# A nanobody against a Microbacterium phosphatase

How can a binder cover a hydrophobic patch that is surrounded by charges? Burying nonpolar surface is favorable, but charged groups stripped of water need new partners. That is the problem at this largely helical site on a low molecular weight phosphatase family protein from Microbacterium.

Target sequence: MLKIMTVCTGNICRSPLAEVLLRARLKGSPIEVVSRGTHALVDRPMTAETLERAILHGADRDVSLAHRGALLREDDLRDVDLVLAMTREHRAHVVDLAPPKVRSAFTLLEFARLARVVSDEELESAAADVRGGKHRYALMRDHLAALRGELGPLSRAAEYDVPDPYRRGDDAYDRASELLVPAVDAVTRVMRLAVSRTRA

Starting nanobody: QVQLQESGGGLVQAGGSLRLSCAGSGRTSSIYAMAWFRQAPGKEREFVSSINVEDDSTVYRDSVKGRFTIARDNAANAVYLQMNSLKPEDTAVYYCAAAGNGSSRIYWGQGTQVTVSS

Predicted structure:
Amino acid sequence: MLKIMTVCTGNICRSPLAEVLLRARLKGSPIEVVSRGTHALVDRPMTAETLERAILHGADRDVSLAHRGALLREDDLRDVDLVLAMTREHRAHVVDLAPPKVRSAFTLLEFARLARVVSDEELESAAADVRGGKHRYALMRDHLAALRGELGPLSRAAEYDVPDPYRRGDDAYDRASELLVPAVDAVTRVMRLAVSRTRA
Amino acid sequence: QVQLQESGGGLVQAGGSLRLSCAGSGRTSSIYAMAWFRQAPGKEREFVSSINVEDDSTVYRDSVKGRFTIARDNAANAVYLQMNSLKPEDTAVYYCAAAGNGSSRIYWGQGTQVTVSS
């Protein structure tokens, strides 16, 4: 089973929002989604503003209410196929904890940018004649990673990082969501393509 | 842009009923979810109920299940909250909210006061 982990600092705003939206978008797929914080507010629920956005953007209410902040530990990364860090600093923390994950860790916004410049046909061609969602995903991931060199580096932090909305009011949560929600949709598209041929 | 206007609030005795309305105007064709939230003085804003406009699925806060009903008018991009068996703890300002494609921001109404006297 493919496993995705989203990572932010406190694990009460950005990473749980991404987690529960991915769960909702990927419902019925053989894909597990979890989230962790680099400096988590352990056992704290989502903030009210996070829960509002989760529900209105289609996440399951009960799943969202059940969320509790959890600290990222090295052992949590062992079986993770894709890490989606909310910022470059979060990605760096993941790679420091588990250097072998360097190929599996992206910022959410960078992964989404790479996904948007490739067609479904290109992704399917990268995974042609391969069965198994993990193997198909890994080939699609490697194709996207190769494009990173072709597209060049992004010039601004906002093109990599979802800003931290904690204690900054509704406008900050809206700015974070405007980046995060479409990026989740881009991830969903790739992951659905990866698992779509496992049955046929 | 979406603008939301609530109506139907007021003072009611415990056990009574109210029906809140929320009308959307502006770029309403992009709305895919509408919801009611409420905020009592000194408390955080909390979820009450939502409806998905694509499949009409509904969600309720546990404390209002069986007492409150959310529904929408497809033609008007309006949402209603029928509130029955009201309790003093339901006293709050009730806000209509909407989520739309394209912006991913939440649009909020200005709120309508509901007061339930014992």
């Amino acid at each position: 089973m493919l496993k995705i982990m989203t990572v932010c600092t406190g694990n009460i705003c950005r990473s749980p929002l991404a987690e529960v939206l991915l769960r909702a978008r990927l419902k019925g797929s053989p894909i597990e989604v979890v989230s962790r914080g680099t400096h988590a507010l352990v056992d704290r629920p989502m903030t009210a503003e996070t829960l509002e956005r989760a529900i209105l953007h289609g996440a399951d209410r009960d799943v969202s209410l059940a969320h509790r902040g959890a600290l990222l530990r090295e052992d949590d990364l062992r079986d993770v196929d894709l890490v989606l860090a909310m910022t470059r600093e979060h990605r760096a923390h993941v790679v420091d904890l588990a250097p072998p994950k360097v190929r599996s860790a992206f910022t959410l916004l960078e992964f989404a940018r790479l996904a948007r410049v490739v067609s479904d046909e290109e992704l399917e061609s990268a995974a042609a004649d391969v069965r198994g969602g993990k193997h198909r995903y890994a080939l699609m991931r490697d194709h996207l990673a190769a494009l990173r060199g072709e597209l060049g580096p992004l010039s601004r932090a906002a093109e990599y990082d979802v800003p931290d909305p904690y204690r900054r009011g509704d406008d900050a949560y809206d700015r974070a969501s405007e980046l995060l929600v479409p990026a989740v949709d881009a991830v969903t598209r790739v992951m659905r393509l990866a698992v779509s041929r496992t049955r046929a | 842009q979406v603008q939301l206007q609530e109506s139907g609030g007021g003072l009611v005795q415990a056990g009574g009923s109210l029906r809140l309305s929320c009308a959307g105007s502006g770029r309403t064709s992009s709305i895919y979810a509408m919801a009611w939230f409420r905020q009592a003085p000194g408390k955080e804003r909390e979820f009450v109920s939502s409806i998905n406009v694509e499949d009409d699925s509904t969600v309720y806060r546990d404390s209002v299940k069986g007492r409150f009903t959310i529904a929408r008018d497809n033609a008007a991009n309006a949402v209603y909250l029928q509130m029955n068996s009201l309790k003093p703890e339901d006293t709050a300002v009730y806000y209509c909210a909407a989520a739309g494609n394209g912006s991913s921001r939440i649009y909020w109404g200005q709120g309508t006061q509901v007061t339930v006297s014992s």

All structures are models, and computation, not experiment, decides whether a change strengthens, weakens or maintains binding. Residues are numbered sequentially along each chain, not by an antibody scheme. Every change is in the nanobody, and each mutant is compared with the template, the best design so far.

At the outset, nanobody framework residues Phe37, Phe47 and Trp108 lie against the target's Glu52, Ile55, Leu56 and Arg61, while the CDR3 loop reaches from its Leu56 and His57 to Asp174 and Val181.

## The loops facing the target's helices

What happens with arginine in place of Tyr32, glycine in place of Ala99 and isoleucine in place of Gly102? Tyr32 hydrogen-bonds to target His57, Ala99 rests on target Leu56, and Gly102 has no lasting partner.

Result: Predicted affinity decreases. Arg32 pairs with target Asp185 but approaches the positive target Arg25, Gly99 only grazes Leu56, and Ile102 finds no partner. Nanobody Arg105 also loses its salt bridge to target Asp171. The lost contacts may outweigh the gains.

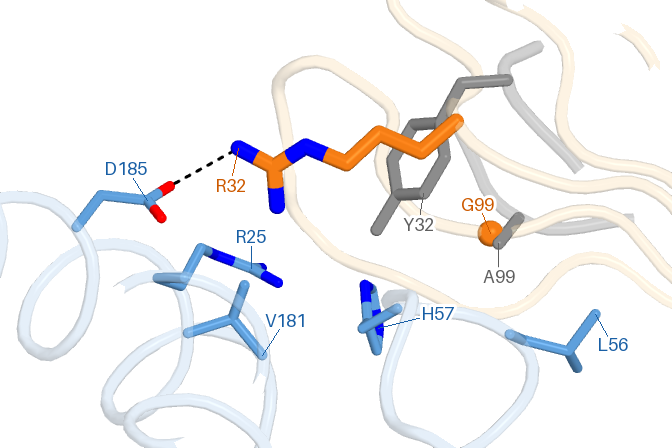
Arg32 and Gly99 near target Arg25, Leu56, His57 and Asp185, with old side chains gray, new ones orange and target residues blue. These views use one predicted model apiece and draw its polar contacts as dashes; the description keeps to bonds found in a majority of the models.

How does the nanobody fare with arginine in place of both Ser103 and Ser104? Ser103 brushes target Glu178. Ser104 lies against target Glu178 and Val181, and its backbone hydrogen-bonds to His57.

Result: The mutant is predicted to bind far more weakly, and no reliable complex emerges. Despite the nearby acid, two long side chains may not fit.

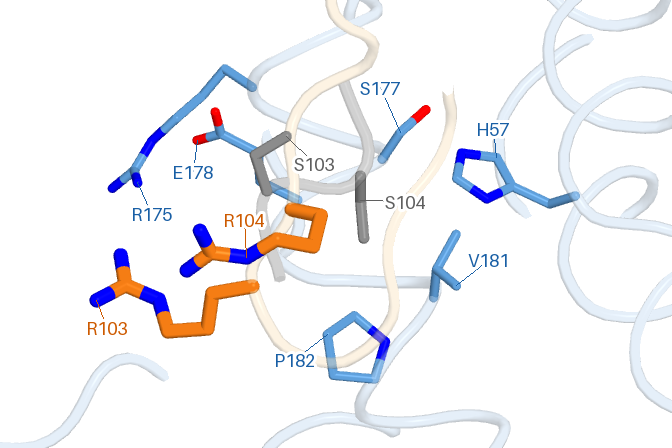
Arg103 and Arg104 with target His57, Glu178 and Val181.

What follows from aspartate in place of Val59, tryptophan in place of Ala97 and threonine in place of Ser104? Val59 contacts target Arg61, Ala97 skims target Leu56, and Ser104 sits among target His57, Glu178 and Val181.

Result: Predicted affinity falls sharply, leaving the binding geometry uncertain. Crowding at 97 or 104 is plausible, though no change is tested alone.

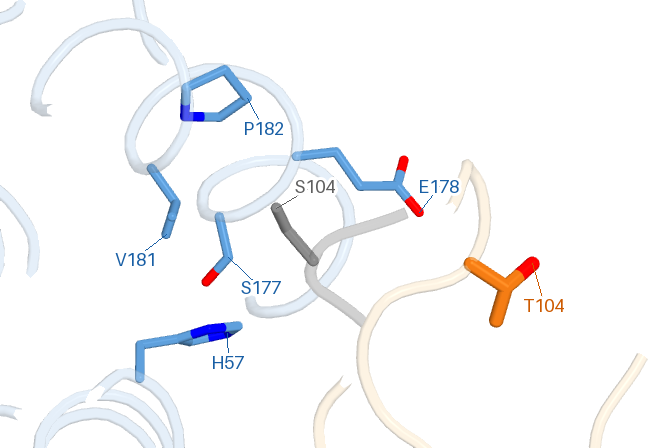
Thr104, laid onto the template's pose, near target His57, Glu178 and Val181.

What about isoleucine in place of Ser103 and valine in place of Ser104, the serines beside target Glu178 and Val181?

Result: The pair is predicted to destabilize the complex greatly, with no dependable model. Charged, polar and nonpolar replacements at 104 have now all accompanied large losses, which suggests a problem of size.

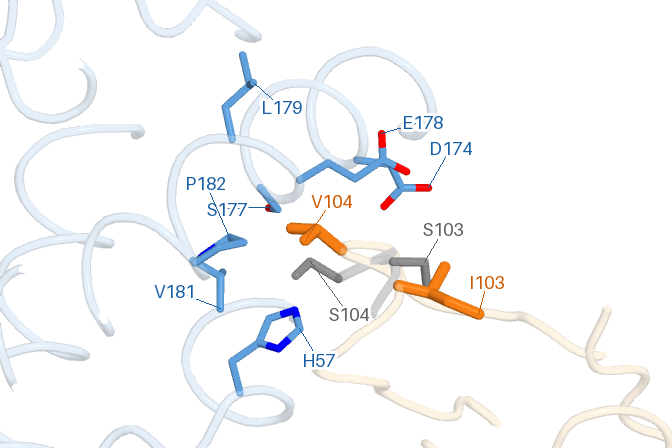
Ile103 and Val104, laid onto the template's pose, beside target Ser177, Glu178 and Val181.

What is the effect of glycine in place of Ala35, serine in place of Val59 and threonine in place of Ala97? Both alanines lightly touch target Leu56, and Val59 leans on target Arg61.

Result: Binding is predicted to be much weaker, and no clear docking arrangement appears. Glycine could loosen the nanobody's fold, or threonine could crowd Leu56, but the contacts do not settle the cause.

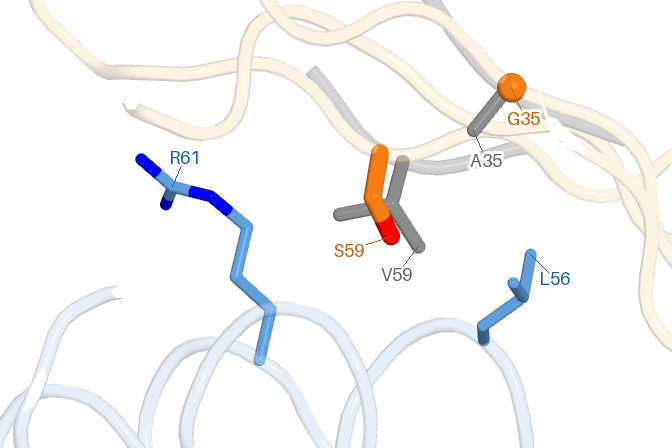
Gly35 and Ser59 with target Leu56 and Arg61.

How does binding respond to aspartate in place of Ala33, tyrosine in place of Arg105 and leucine in place of Ile106? Ala33 grazes target Leu56, and Arg105 forms salt bridges with target Asp171 and Asp174. Ile106 covers target Arg53 and Leu56, its backbone bonded to Asp174.

Result: Predicted affinity drops steeply, without a trustworthy structure. Placing a charge beside a leucine and removing the partner of two acids could both be costly.

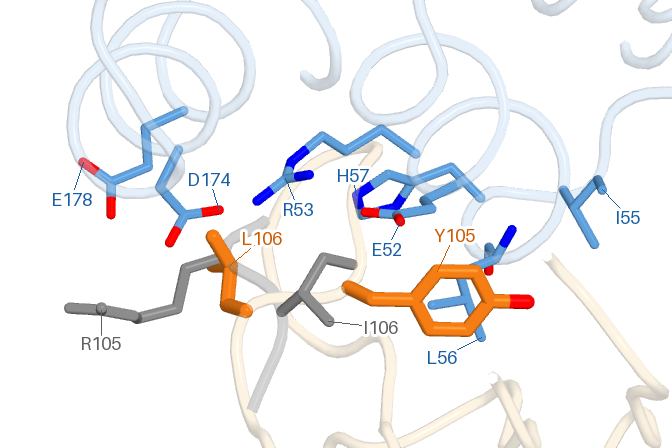
Tyr105 and Leu106, laid onto the template's pose, near target Arg53, Leu56 and Asp174.

What comes of glycine in place of both Ala99 and Ser104, with valine in place of Ile106? Ala99 and Ile106 contact target Leu56, Ile106 also meets Arg53 and Asp174, and Ser104 touches His57, Glu178 and Val181.

Result: This mutant is predicted to bind far more tightly and becomes the template. The Gly104 backbone hydrogen-bonds to target Ser177, while Val106 and Ala97 rest on Leu56. Arg105 gives up target Asp171, lies against Glu178 and bonds to His57 through its backbone, as Tyr32 loses its own hydrogen bond there. Smaller side chains probably let CDR3 reseat itself, though the credit belongs to the set.

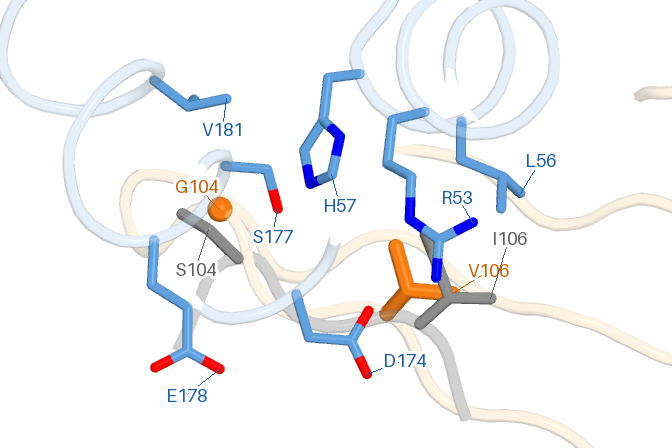
Gly104 and Val106 with target Leu56, His57, Ser177 and Glu178.

## The rim around target His57 and Pro182

On this template, what happens with arginine in place of Tyr32 and threonine in place of Ser103? Tyr32 now lies on target His57 and Gly58, and Ser103 skims target Ser177, Glu178 and Pro182.

Result: Predicted affinity increases, and both changes enter the template. Arg32 has no stable partner and Thr103 keeps the same light contacts, so neither obviously explains the gain. Val106, however, now also reaches target Arg53 and His57. Arg32 earlier accompanied a loss, so its context may matter.

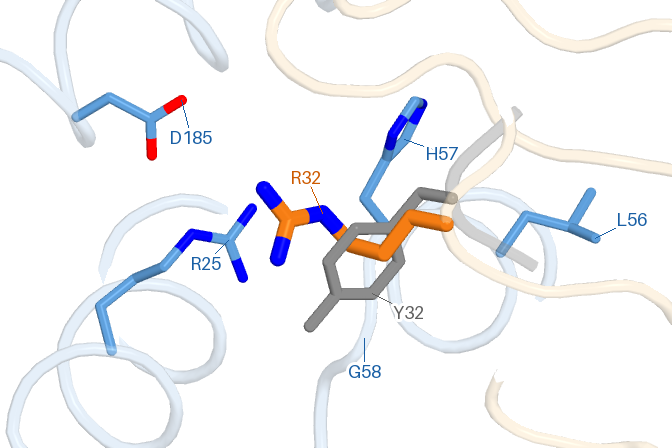
Arg32 near target Arg25, His57, Gly58 and Asp185.

What does leucine in place of Ser50 do, together with asparagine in place of Gly102? Ser50 just reaches target Ile55, and Gly102 brushes target Val181, Pro182 and Asp185.

Result: Predicted affinity is essentially unchanged, so the template stays. Leu50 settles against Ile55 and Asn102 remains peripheral, but Ala33 slips from target Leu56 and Val106 from target Arg53. The gain and losses may cancel.

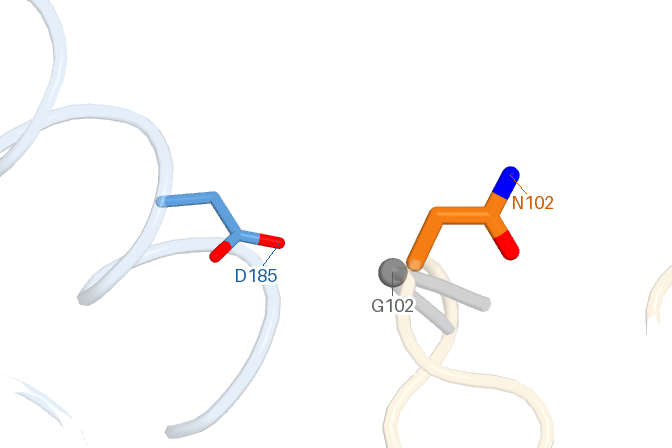
Asn102 beside target Asp185.

What about lysine in place of Arg32, which has no regular partner, and serine in place of Thr103, which grazes target Ser177, Glu178 and Pro182?

Result: The mutant is predicted to bind about as well and is not adopted. Lys32 is likewise unpaired, and Ser103 makes the same faint contacts. Neither arginine's particular shape nor threonine's methyl group seems essential.

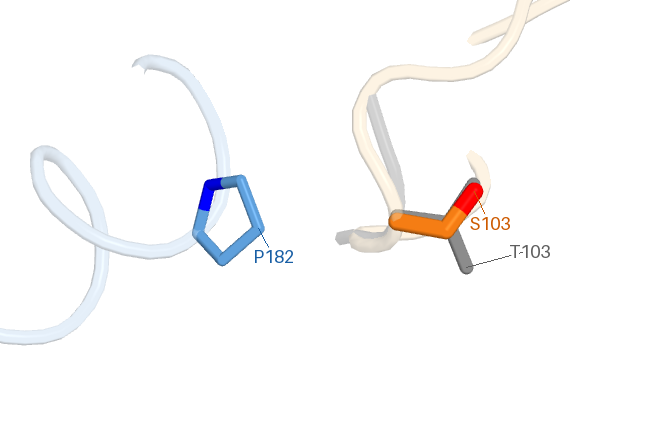
Ser103 next to target Pro182.

How does the complex respond to arginine in place of Gly99, lysine in place of Gly100 and leucine in place of Gly102? These glycines lightly touch the target: 99 at Leu56 and His57, 100 at His57, and 102 around Pro182.

Result: The changes are predicted to destabilize it severely, and no convincing pose is found. Long cationic side chains may fit poorly beside Leu56 and His57, and replacing three glycines could reshape the loop.

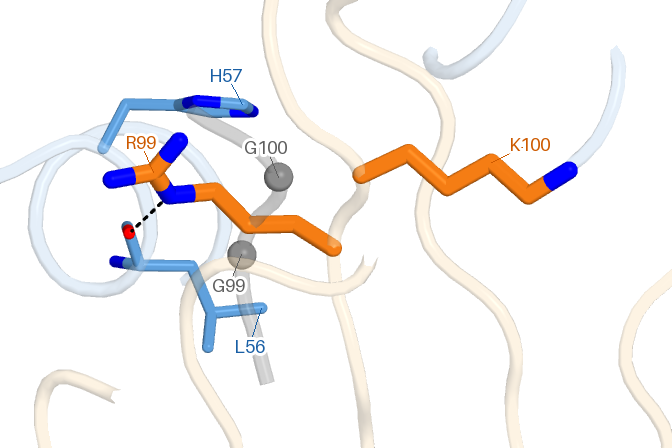
Arg99 and Lys100 with target Leu56 and His57.

## The pocket around target Leu56 and its edges

What follows from tyrosine in place of Ala35, which skims target Leu56, and glutamine in place of Arg105, which lies against target Glu178?

Result: A large decrease in affinity is predicted, with the arrangement unresolved. Tyrosine may overfill the space by Leu56, and glutamine removes a positive charge from acidic surroundings. Either could be responsible.

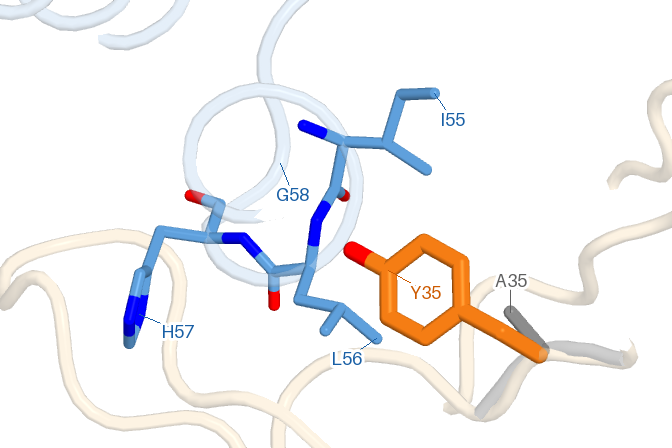
Tyr35, laid onto the template's pose, near target Ile55, Leu56 and His57.

What is the effect of valine in place of Ala33 and histidine in place of Gly100? Ala33 now rests on target Leu56, and Gly100 brushes target His57.

Result: The pair is predicted to stabilize the complex and joins the template. Val33 keeps the Leu56 contact and His100 only grazes His57, while nanobody Arg45 loses its salt bridge to target Asp170. Valine may cover the leucine more fully, but its contribution is not isolated.

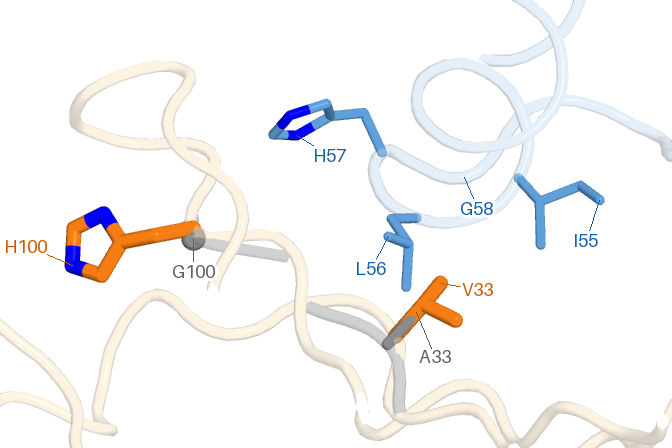
Val33 and His100 with target Ile55, Leu56 and His57.

What happens with threonine in place of Arg32 and tryptophan in place of Asn101? In this template, Arg32 sits near the like-charged target Arg25, and Asn101 hydrogen-bonds to target His57.

Result: Predicted affinity holds about level, and the template is retained. Thr32 contacts His57 and Arg45 regains target Asp170, but Trp101 gives up the hydrogen bond and scarcely reaches target Asp185. These effects may offset one another, and a positive charge at 32 appears dispensable.

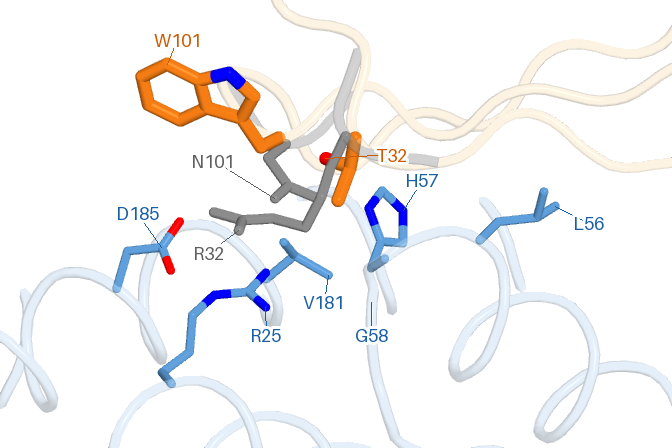
Thr32 and Trp101 near target Arg25, His57 and Asp185.

What comes of serine in place of Gly99 and methionine in place of Gly104? Gly99 skims target Leu56 and His57, and the Gly104 backbone now hydrogen-bonds to His57.

Result: The mutant is predicted to bind much more weakly, despite new contacts. Ser99 bonds to the Leu56 backbone, Arg32 to the His57 backbone, and Met104 lies on target Glu178, Val181 and Pro182. Yet the backbone bond from 104 disappears, and Val106 leaves His57. Methionine plausibly props the loop away, consistent with the other large residues tried there.

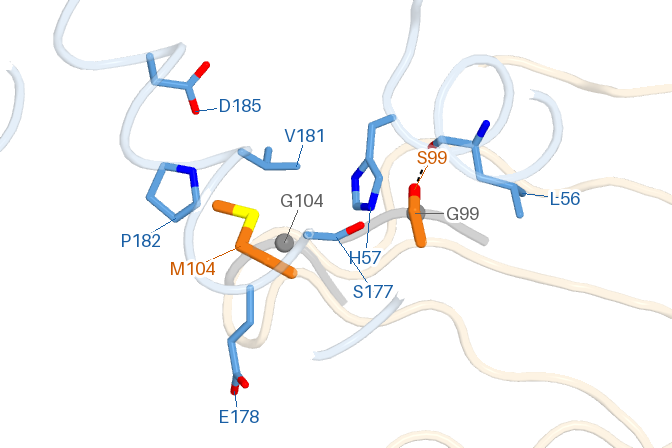
Ser99 and Met104 with target Leu56, His57, Glu178, Val181 and Pro182.

How does the nanobody fare with glycine in place of Ala97, which contacts target Leu56, and phenylalanine in place of Gly102, which grazes target Pro182?

Result: Predicted binding is about the same, and neither change is kept. Gly97 largely lets go of Leu56, but nanobody Trp108 now contacts it, perhaps compensating. Phe102 hardly meets the target, suggesting that its ring has room but little to do.

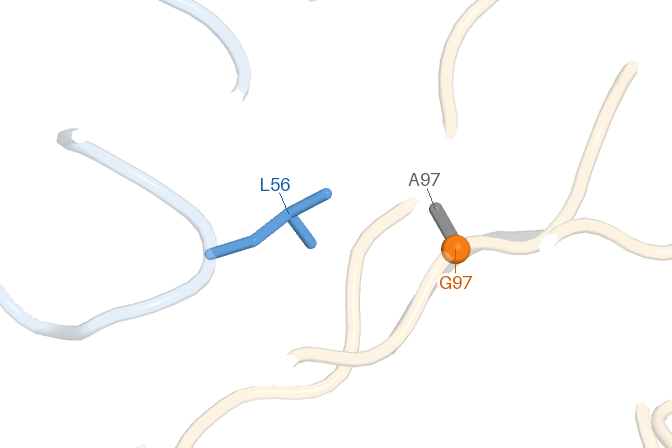
Gly97 beside target Leu56.

What about asparagine in place of both Val59 and Gly99, with glutamine in place of His100? Val59 leans on target Arg61, Gly99 brushes target Leu56 and His57, and His100 brushes His57.

Result: No appreciable shift in affinity is predicted, so the template stands. Asn59 and Gln100 preserve the old contacts, while Asn99 lies against Leu56 and bonds to its backbone. Position 99 can apparently accept a modest polar side chain, which points to Met104, more than Ser99, in the earlier loss.

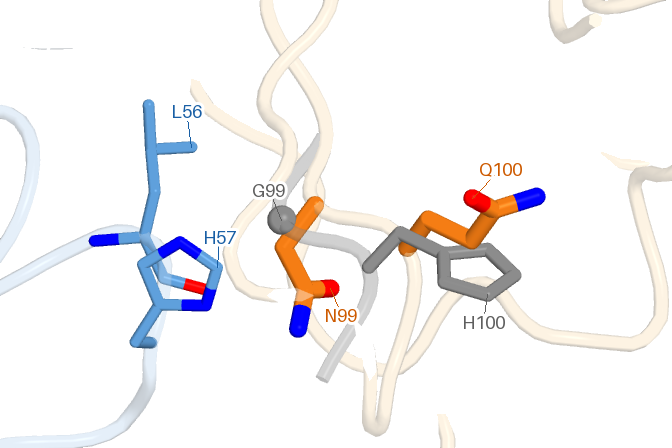
Asn99 and Gln100 with target Leu56 and His57.

What does isoleucine in place of Ala98 do, together with tyrosine in place of Gly99? Both old residues lightly touch target Leu56, and Gly99 also skims His57.

Result: Predicted affinity decreases greatly, and the complex cannot be modelled with confidence. As with arginine at 99, the likely difficulty is bulk near Leu56, though Ile98 may contribute.

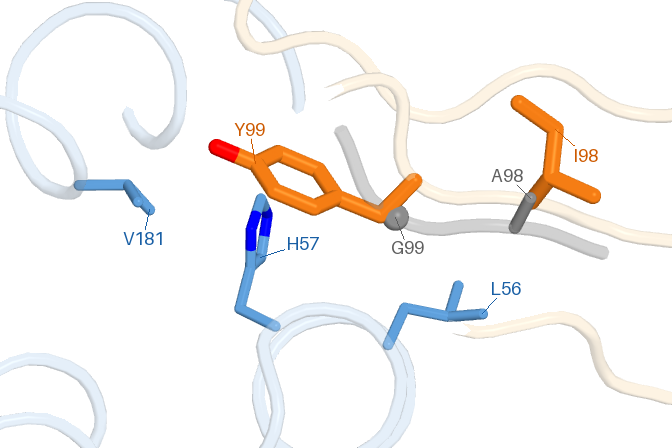
Ile98 and Tyr99 near target Leu56, His57 and Val181.

## What this target asks of a binder

The best design carries Arg32, Val33, Gly99, His100, Thr103, Gly104 and Val106. Its interface is confidently modelled, and it is predicted to bind far more tightly than the starting nanobody.

Final sequence: QVQLQESGGGLVQAGGSLRLSCAGSGRTSSIRVMAWFRQAPGKEREFVSSINVEDDSTVYRDSVKGRFTIARDNAANAVYLQMNSLKPEDTAVYYCAAGHNGTGRVYWGQGTQVTVSS

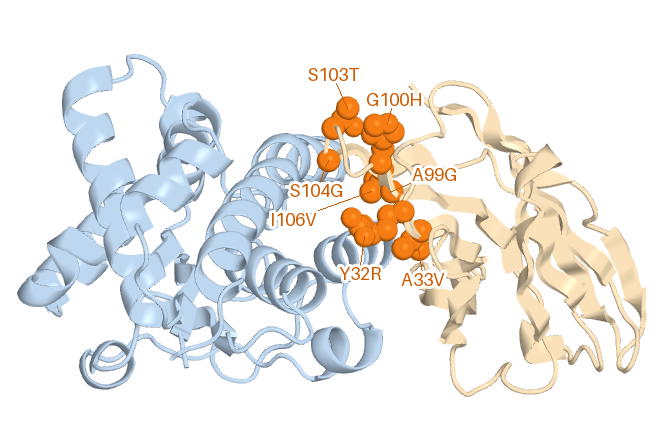
The final complex, with the target pale blue, the nanobody pale orange and side chains that differ from the start as orange spheres.

The predictions favor enclosing target Leu56 with compact nonpolar side chains, here Val33, Ala97 and Val106, alongside framework Phe37. Target His57 takes hydrogen bonds from Asn101 and the Gly104 backbone. Around this center, nanobody Arg45 pairs with target Glu52 and Arg105 with target Glu178. Both mutants lacking Arg105 fare badly, although each has other changes. Phe47 covers target Ile55 and Arg61, and Trp108 lies on target Glu52.

The models prefer glycine at nanobody position 104, alanine at 35, alanine or glycine at 97, and a small to medium residue at 99. Positions 32 and 100 to 102 accept more variety, with little sign of reward for large aromatic rings. The combinations to avoid put bulk at 35, 97 to 99 or 104, or a charge beside target Leu56. Above all, the predictions favor a CDR3 slim enough to bring its backbone close to the target's helices.